The target is a UBC core domain-containing protein from Pentapetalae, possibly a single domain of it.

Target sequence: MDDGDDIYMRSWTGTIIGPHNSVHEGRIYQLKLFCDKDYPEKPPTVRFHSRVNMTCVNHETGVVEPKKFGILANWQREYTMEDILTQLKKEMAAPHNRKLVQPPEGTYF

Starting nanobody, numbered sequentially along the chain: QVQLQESGGGLVQAGGSLRLSCAASGSVSRIDSMGWYRQAPGKQREFVAISIGSENYYAGSVKGRFTISRDNAKNTVYLQMNSLEPEDTAVYYCNVLDRRDLYWGQGTQVTVSA

Predicted starting complex, target first:
């Protein structure tokens, strides 16, 4: 059962398989999405567990910075967790990310 | 809280086989993935295999030799390791991603002698 009254228990997880035509190809990326009481009016907080180098991801914490990632920056209440993961996967393949040097596979923030 | 208990490591001659197990217990919510990573002396931890939903994925270096499987009734993941070579020597860690968090086991030593 969802514990809607316990804001610290609204954590969700996601997995992205790194897209073709990028240095991320084939790597498994695991993420945490946290929905506080203001969701869905405000976007969830999104944080990578798996280390990744992407322009929108804070290098120290793994947090996807909303100002740097369009779906979070221009959040609409009808967007879903799946929409976020789909856009992150597309972002990995974008020209500004697809050749960035990556941390060793299997390392975590 | 989720607790992970790994077993099945040990010493084996090259060409041999081992089967690792990792059981998740405690307040386990729906498990999204269970997987295996390893760390050899002087190296970074590396991906070995992961089971996500009904799909299995393998590192290139172990594909064809290692097989991951799950027993969902027991919240247990297995790694069948065949045709072992000295370069497979490492501490093998299981991990589990449930709906709340990512959990790591303490590791089990696998040593492959020539």
């Amino acid at each position: 059962m969802d514990d809607g009254d316990d804001i610290y228990m609204r954590s969700w997880t996601g997995t992205i398989i790194g897209p073709h035509n990028s240095v991320h190809e084939g790597r498994i990326y695991q993420l945490k999405l946290f929905c506080d009481k203001d969701y869905p009016e405000k976007p969830p907080t999104v944080r990578f567990h798996s280390r990744v180098n992407m322009t929108c991801v804070n290098h120290e914490t793994g947090v996807v910075e909303p100002k740097k990632f369009g779906i979070l920056a221009n959040w609409q209440r009808e967007y879903t967790m799946e929409d976020i993961l789909t856009q992150l996967k597309k972002e990995m393949a974008a020209p500004h990310n697809r050749k960035l040097v990556q941390p060793p596979e299997g390392t975590y923030f | 809280q989720v607790q992970l208990q790994e077993s099945g490591g040990g010493l084996v001659q090259a060409g041999g086989s081992l089967r690792l197990s990792c059981a998740a217990s405690g307040s386990v919510s729906r498990i999204d993935s269970m997987g295996w990573y390893r760390q050899a002396p002087g190296k970074q931890r590396e991906f070995v295999a992961i089971s996500i939903g009904s799909e299995n994925y393998y590192a290139g270096s172990v594909k064809g030799r290692f097989t991951i499987s799950r027993d969902n009734a027991k919240n247990t993941v297995y790694l069948q390791m065949n045709s072992l070579e000295p370069e497979d020597t490492a501490v093998y860690y299981c991990n589990v991603l449930d709906r709340r968090d990512l959990y790591w086991g303490q590791g089990t030593q696998v040593t492959v002698s020539a």

Every structure and every effect on binding described here is a computed prediction, not a measurement.

## Round 1

What does I50→H/R99→H do to the starting binder?

It scores far below the start. I50, in CDR2, lies against target I28, and R99, in CDR3, against target W12. Histidine is more polar than isoleucine and shorter than arginine, so either contact could suffer. The variant has no reliable predicted placement on the target, and the start remains the current lead.

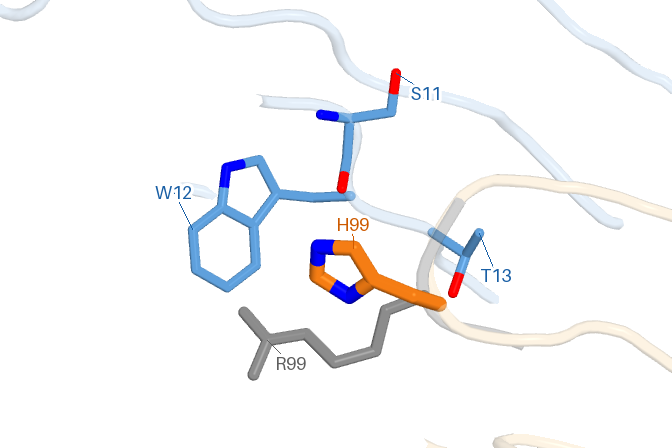
R99→H overlaid on the earlier pose near target S11, W12 and T13, with the old side chain gray, the new one orange and target residues blue. Dashes in these pictures mark polar contacts in a single prediction; the text follows the consensus of the predictions, so the two can differ.

## Round 2

How does D101→T, in CDR3, fare on its own?

This mutation scores far below the current lead and is dropped. D101 only grazes target T13 and H49, yet with threonine there the binder finds no convincing pose. Such light contacts do not explain the loss. The aspartate's charge or its influence on loop shape may matter.

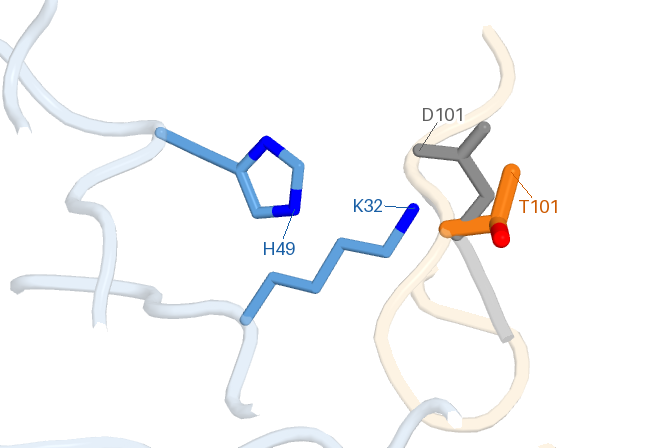
D101→T overlaid on the earlier pose, with target K32 and H49.

## Round 3

Where does R30→S/Y57→I land?

Far below the current lead is where it scores, so the starting sequence stays. Binder R30, in CDR1, has no lasting target contact, while Y57, in CDR2, covers target I17 and I28. Isoleucine offers that hydrophobic patch less surface, but the variant's placement is uncertain and the two mutations cannot be separated.

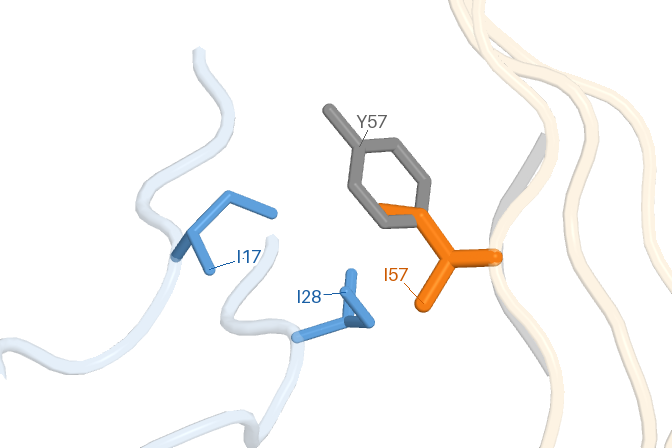
Y57→I overlaid on the earlier pose, with target I17 and I28.

## Round 4

What comes of S54→G/Y57→I/R99→E?

The trio scores above the start and becomes the current lead. Position 54, in CDR2, makes no consistent contact before or after. I57 still meets target I17 and I28, so Y57→I does not always prevent docking. E99 gives up arginine's contact with target W12 but hydrogen-bonds to target T13, including backbone to backbone, as if pairing with that strand.

Elsewhere, binder D32 moves its hydrogen bond from target T13 to T15, and binder S33 loses its bond to target Q30. Binder Q44 and I52 gain contacts with target T107 and T15, respectively. No single mutation can take the credit.

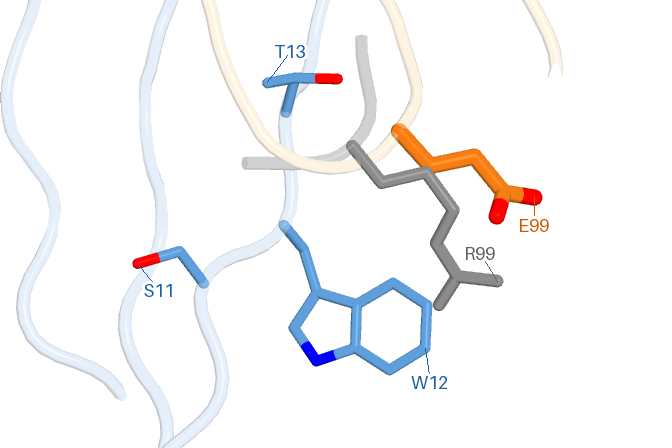
R99→E with target S11, W12 and T13.

## Round 5

How does L97→M/E99→R, both in CDR3, compare?

It scores above the current lead, and both mutations are carried forward. M97 rests against target T13 and Q30, as leucine did. R99 keeps the backbone bonds to target T13, adds a salt bridge with target D6 and lies along target M9 and W12. A close approach between two positive residues, binder R100 and target R10, also disappears. Arginine's long stem and charged tip plausibly suit this mix of nonpolar and acidic neighbors, though methionine may contribute too.

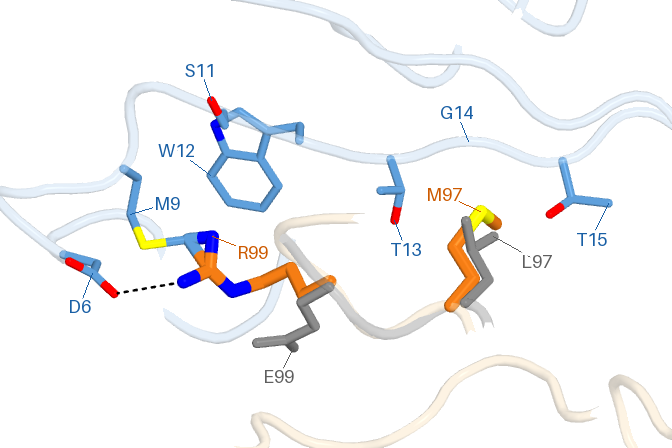
L97→M and E99→R with target D6, M9, W12 and T13.

## Round 6

What happens with R30→V/R99→D?

The pair scores far below the current lead and is set aside. Binder position 30 has no stable contact with either side chain. D99 retains only the backbone pairing with target T13, losing the salt bridge to target D6 and the contacts with M9 and W12. That loss is the likelier cause, although R30→V is not tested alone and round 4 shows that an acid at 99 can be accommodated.

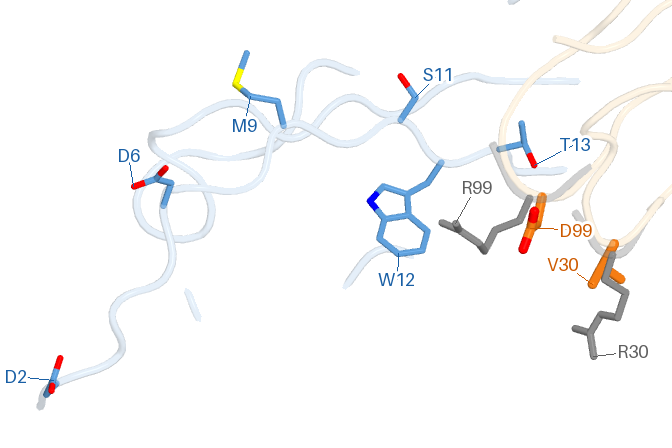
R99→D and R30→V with target D6, M9, W12 and T13.

## Round 7

What is the effect of S33→N/D101→I?

The variant scores far below the current lead, which stands. S33, in CDR1, only brushes target Q30, but in this lead binder D101 forms a salt bridge with target K32. Isoleucine cannot make that bridge, which may help explain why no dependable complex emerges. The larger asparagine could also play a part.

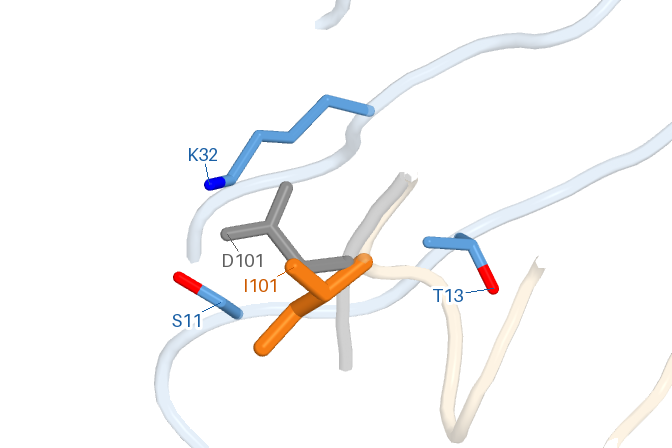
D101→I overlaid on the earlier pose, with target S11, T13 and K32.

## Round 8

How does I57→Y perform alone?

Tyrosine scores above isoleucine, making this the current lead. Binder I57 had come to skim target I17, G26 and I28, whereas Y57 sits firmly against I17 and I28. Binder I52 also shifts from target T15 to I28. The broad ring probably covers this hydrophobic strand surface better, and here the gain belongs to one mutation.

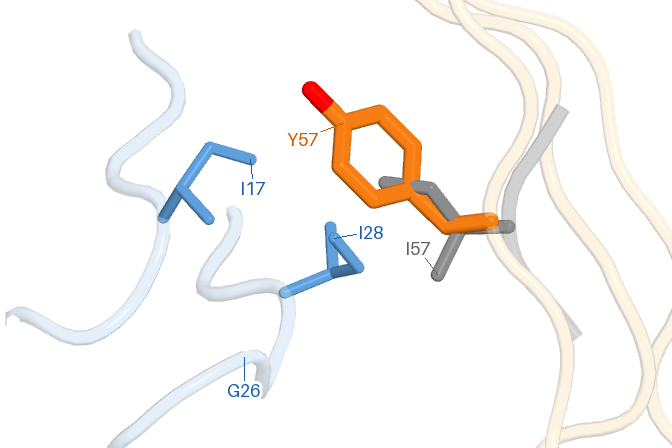
I57→Y with target I17, G26 and I28.

## Round 9

What does L102→Y do in CDR3?

It scores far below the current lead, so leucine stays. Binder L102 nestles against target H49 and Y108, and with tyrosine the binder has no trustworthy docking position. The larger, rigid ring may not fit the space between those residues.

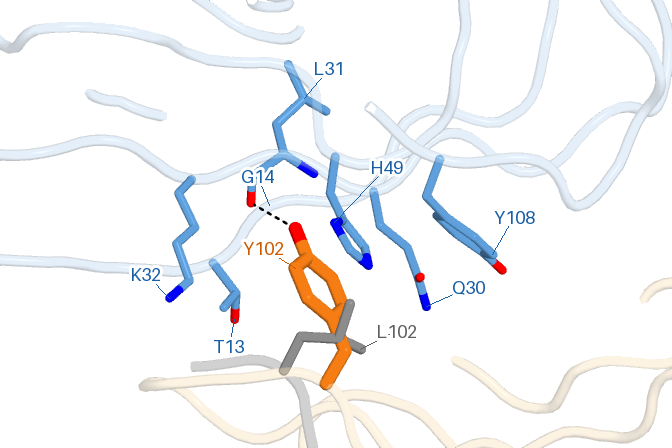
L102→Y with target residues including Q30, K32, H49 and Y108.

## Round 10

How does Y57→T compare?

Threonine scores far below tyrosine and is not kept. T57 loses sustained contact with target I17 and I28. Binder F47 also loses its backbone bond to target E105, while binder D32 gains a hydrogen bond to target T13. Together with round 8, this suggests that position 57 benefits from a large side chain able to reach the patch.

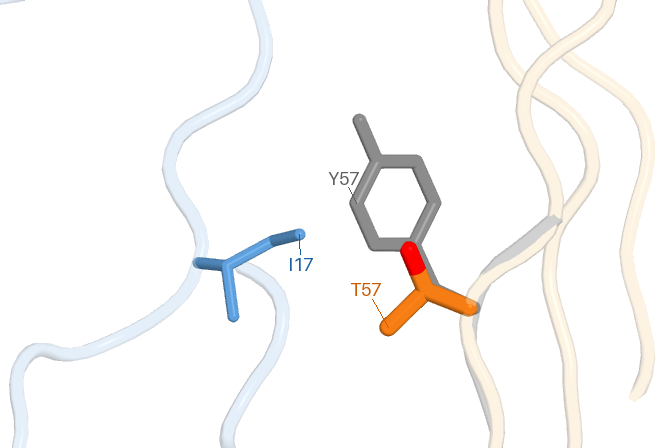
Y57→T with target I17, the old binder overlaid on the new pose.

## Round 11

What follows from R100→L/D101→R?

The result scores far below the current lead, with no settled pose, and is discarded. Binder R100 hydrogen-bonds to the backbone of target D3 and leans on target D6, an acidic stretch ill suited to leucine. Binder D101 now only grazes target T13 and K32, but arginine would put a positive charge near that lysine. Either change could be responsible.

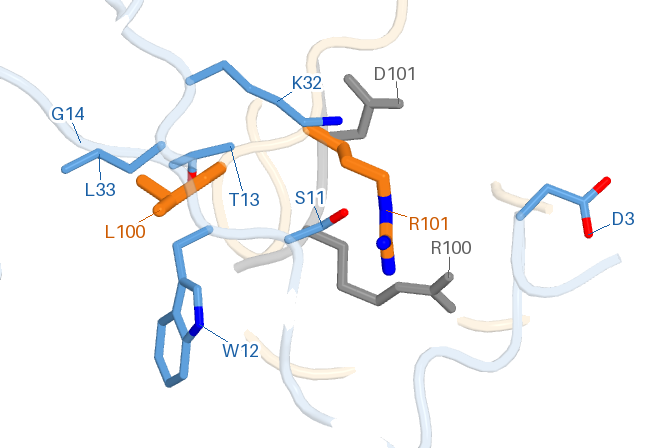
R100→L and D101→R overlaid on the earlier pose, with target residues including D3, T13 and K32.

## Round 12

Where does I52→K/M97→L/L102→A fall?

It scores far below the current lead, and none of the three is retained. The mutations introduce a charge beside hydrophobic target I28, restore leucine at target T13 and Q30, and shrink the side chain facing target H49 and Y108. The resulting pose is unreliable. Since earlier designs dock with L97, the other two are more plausible causes.

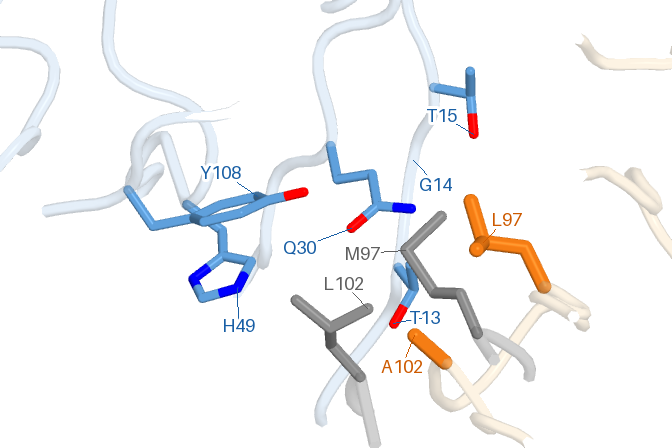
M97→L and L102→A with target T13, Q30, H49 and Y108.

## Round 13

How does M97→N/R99→E turn out?

This pair scores far below the current lead, which carries on unchanged. Asparagine is shorter and more polar than the methionine lying against target T13 and Q30. Glutamate cannot reproduce R99's salt bridge to target D6 or its side-chain reach across target M9 and W12. No clear pose forms, and because round 4 tolerates E99, the combination may be what matters.

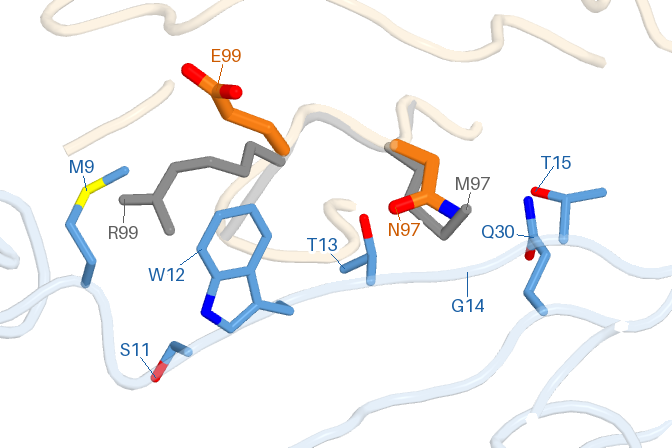
R99→E and M97→N overlaid on the earlier pose, with target M9, W12, T13 and Q30.

## Round 14

What does D98→E/D101→K change?

It scores far below the current lead and goes no further. Binder D98 makes a backbone hydrogen bond with target T13, which glutamate could in principle preserve. Lysine at 101 reverses the charge near target K32. Repulsion or an altered CDR3 shape is possible, but the variant's placement is too doubtful to tell.

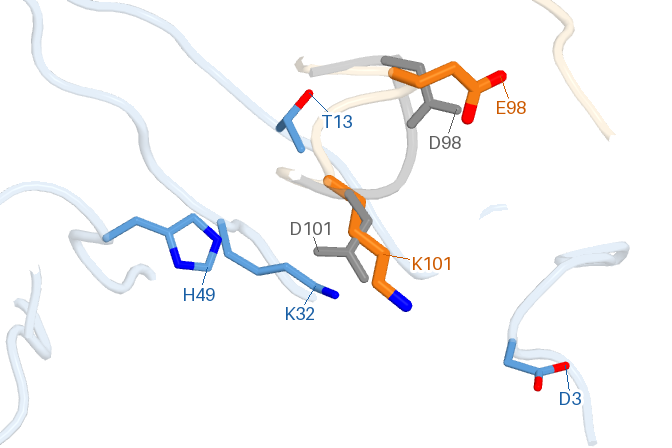
D101→K and D98→E overlaid on the earlier pose, with target D3, T13, K32 and H49.

## Round 15

How does the binder respond to D101→E/L102→H?

The variant scores far below the current lead and is rejected, with no well-defined pose. Glutamate keeps the negative charge near target K32 but adds length, while histidine sets a polar ring where leucine meets target H49 and Y108. Keeping the charge at 101 is not enough here, though the change at 102 could account for the whole loss.

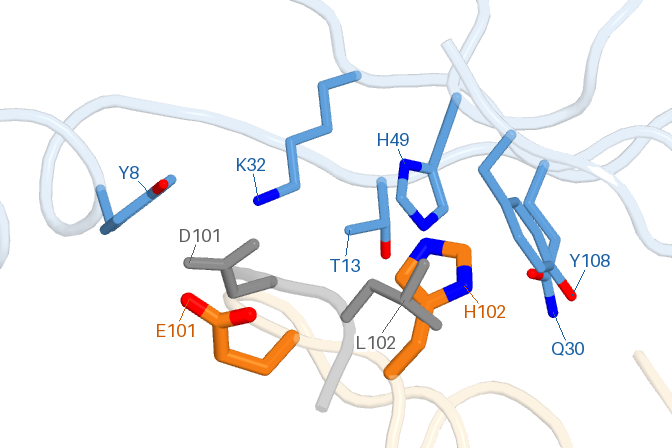
L102→H and D101→E with target T13, K32, H49 and Y108.

## Round 16

What is the result of D32→S/L102→E?

These mutations score far below the current lead and are left behind. Binder D32, in CDR1, has only a faint contact with target T13. Glutamate at 102 replaces a hydrophobic contact with target H49 and Y108 by a charge that would be costly to bury. That seems the likelier problem, although no credible pose is available to check it.

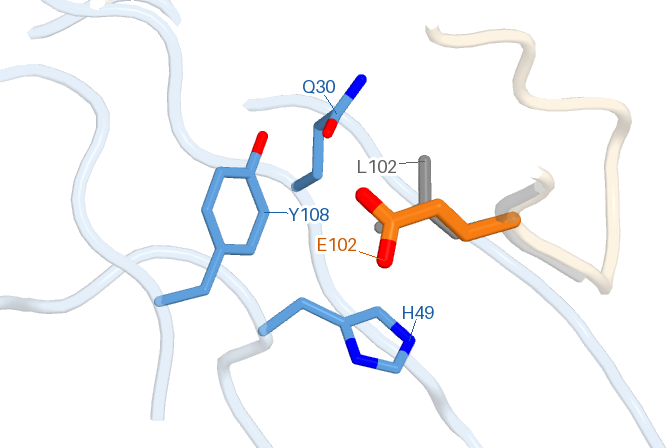
L102→E overlaid on the earlier pose, with target Q30, H49 and Y108.

## Round 17

How does L102→I compare?

Isoleucine scores far below leucine, and the current lead holds. Binder I102 still touches target H49 and picks up Q30 and K32, but it loses target Y108. The two side chains have the same size and branch differently, so this site appears to select for shape, and the new contacts do not compensate.

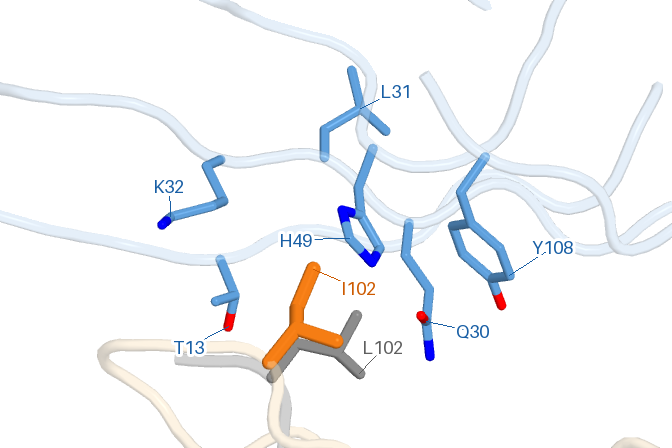
L102→I with target Q30, K32, H49 and Y108.

## Round 18

What does R99→I/R100→D/D101→T produce?

It produces a binder that scores far below the current lead, cannot be placed with confidence and is not adopted. Both arginines facing the target's acidic D3 and D6 region are gone, and D100 may be repelled there. D101→T is already harmful alone in round 2, so the arginines' share of the loss is unknown.

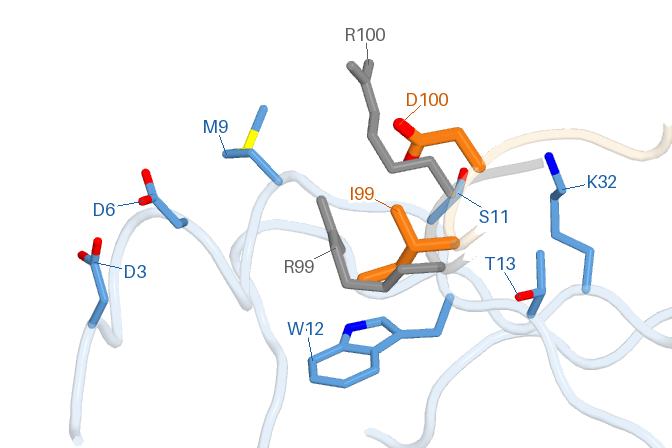
R100→D and R99→I with target D3, D6, M9 and W12.

## Round 19

How does I52→L/D101→W fare?

The pair scores far below the current lead and is not carried forward. Binder L52 leaves target I28 for T15 and I17. W101, despite its bulk, only skims target S11 and T13, and it lacks aspartate's charge near target K32. Either the shifted CDR2 contact or the lost aspartate could explain the result.

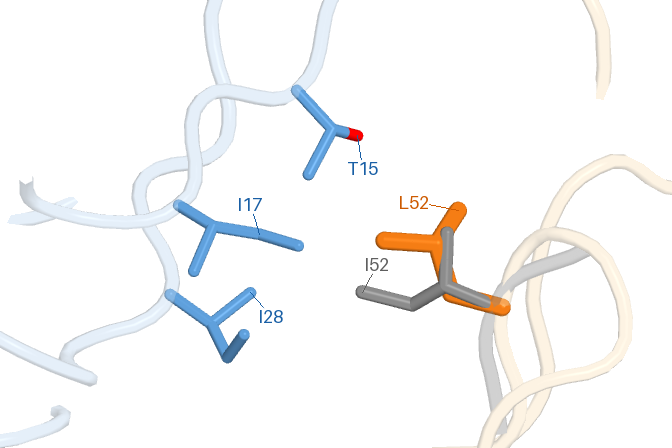
I52→L with target T15, I17 and I28.

## What this target wants

The best design is the lead from round 8: QVQLQESGGGLVQAGGSLRLSCAASGSVSRIDSMGWYRQAPGKQREFVAISIGGENYYAGSVKGRFTISRDNAKNTVYLQMNSLEPEDTAVYYCNVMDRRDLYWGQGTQVTVSA

It scores far above the start and has a confident predicted interface. Because positions 57 and 99 return to their original residues, it differs only by S54→G/L97→M. Neither is tested alone, and the contacts do not explain any contribution from G54.

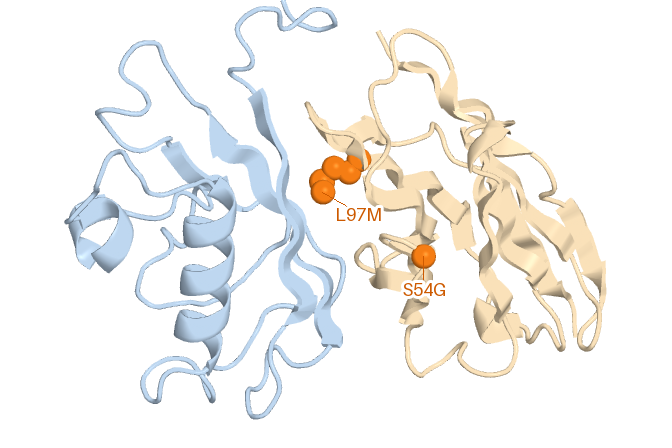
The whole final complex, with the target pale blue, the binder pale orange and the side chains that differ from the start as orange spheres.

The predictions favor a CDR3 that bonds to target T13 through the backbone at binder positions 98 and 99. They favor long, positive side chains at 99 and 100, facing the acidic loop around target D3 and D6, with R99 also covering target M9 and W12. Binder M97 supplies a flexible, nonpolar contact with target T13 and Q30, and binder N95 hydrogen-bonds to Q30.

Two hydrophobic areas complete the modelled interface. Target I17 and I28 are best served by an aromatic Y57, with binder I50 and I52 also on I28. Target H49 and Y108 favor leucine specifically at binder position 102. Nearby, framework residues Y37, Q44, F47 and W104 hold the target loop from E105 to Y108, though no round varies them.

The predictions argue against smaller side chains at 57, acids in place of the CDR3 arginines, and larger or differently branched residues at 102. They also favor keeping binder D101: its contacts are slight in the final model, yet every variant that replaces it scores far below its lead.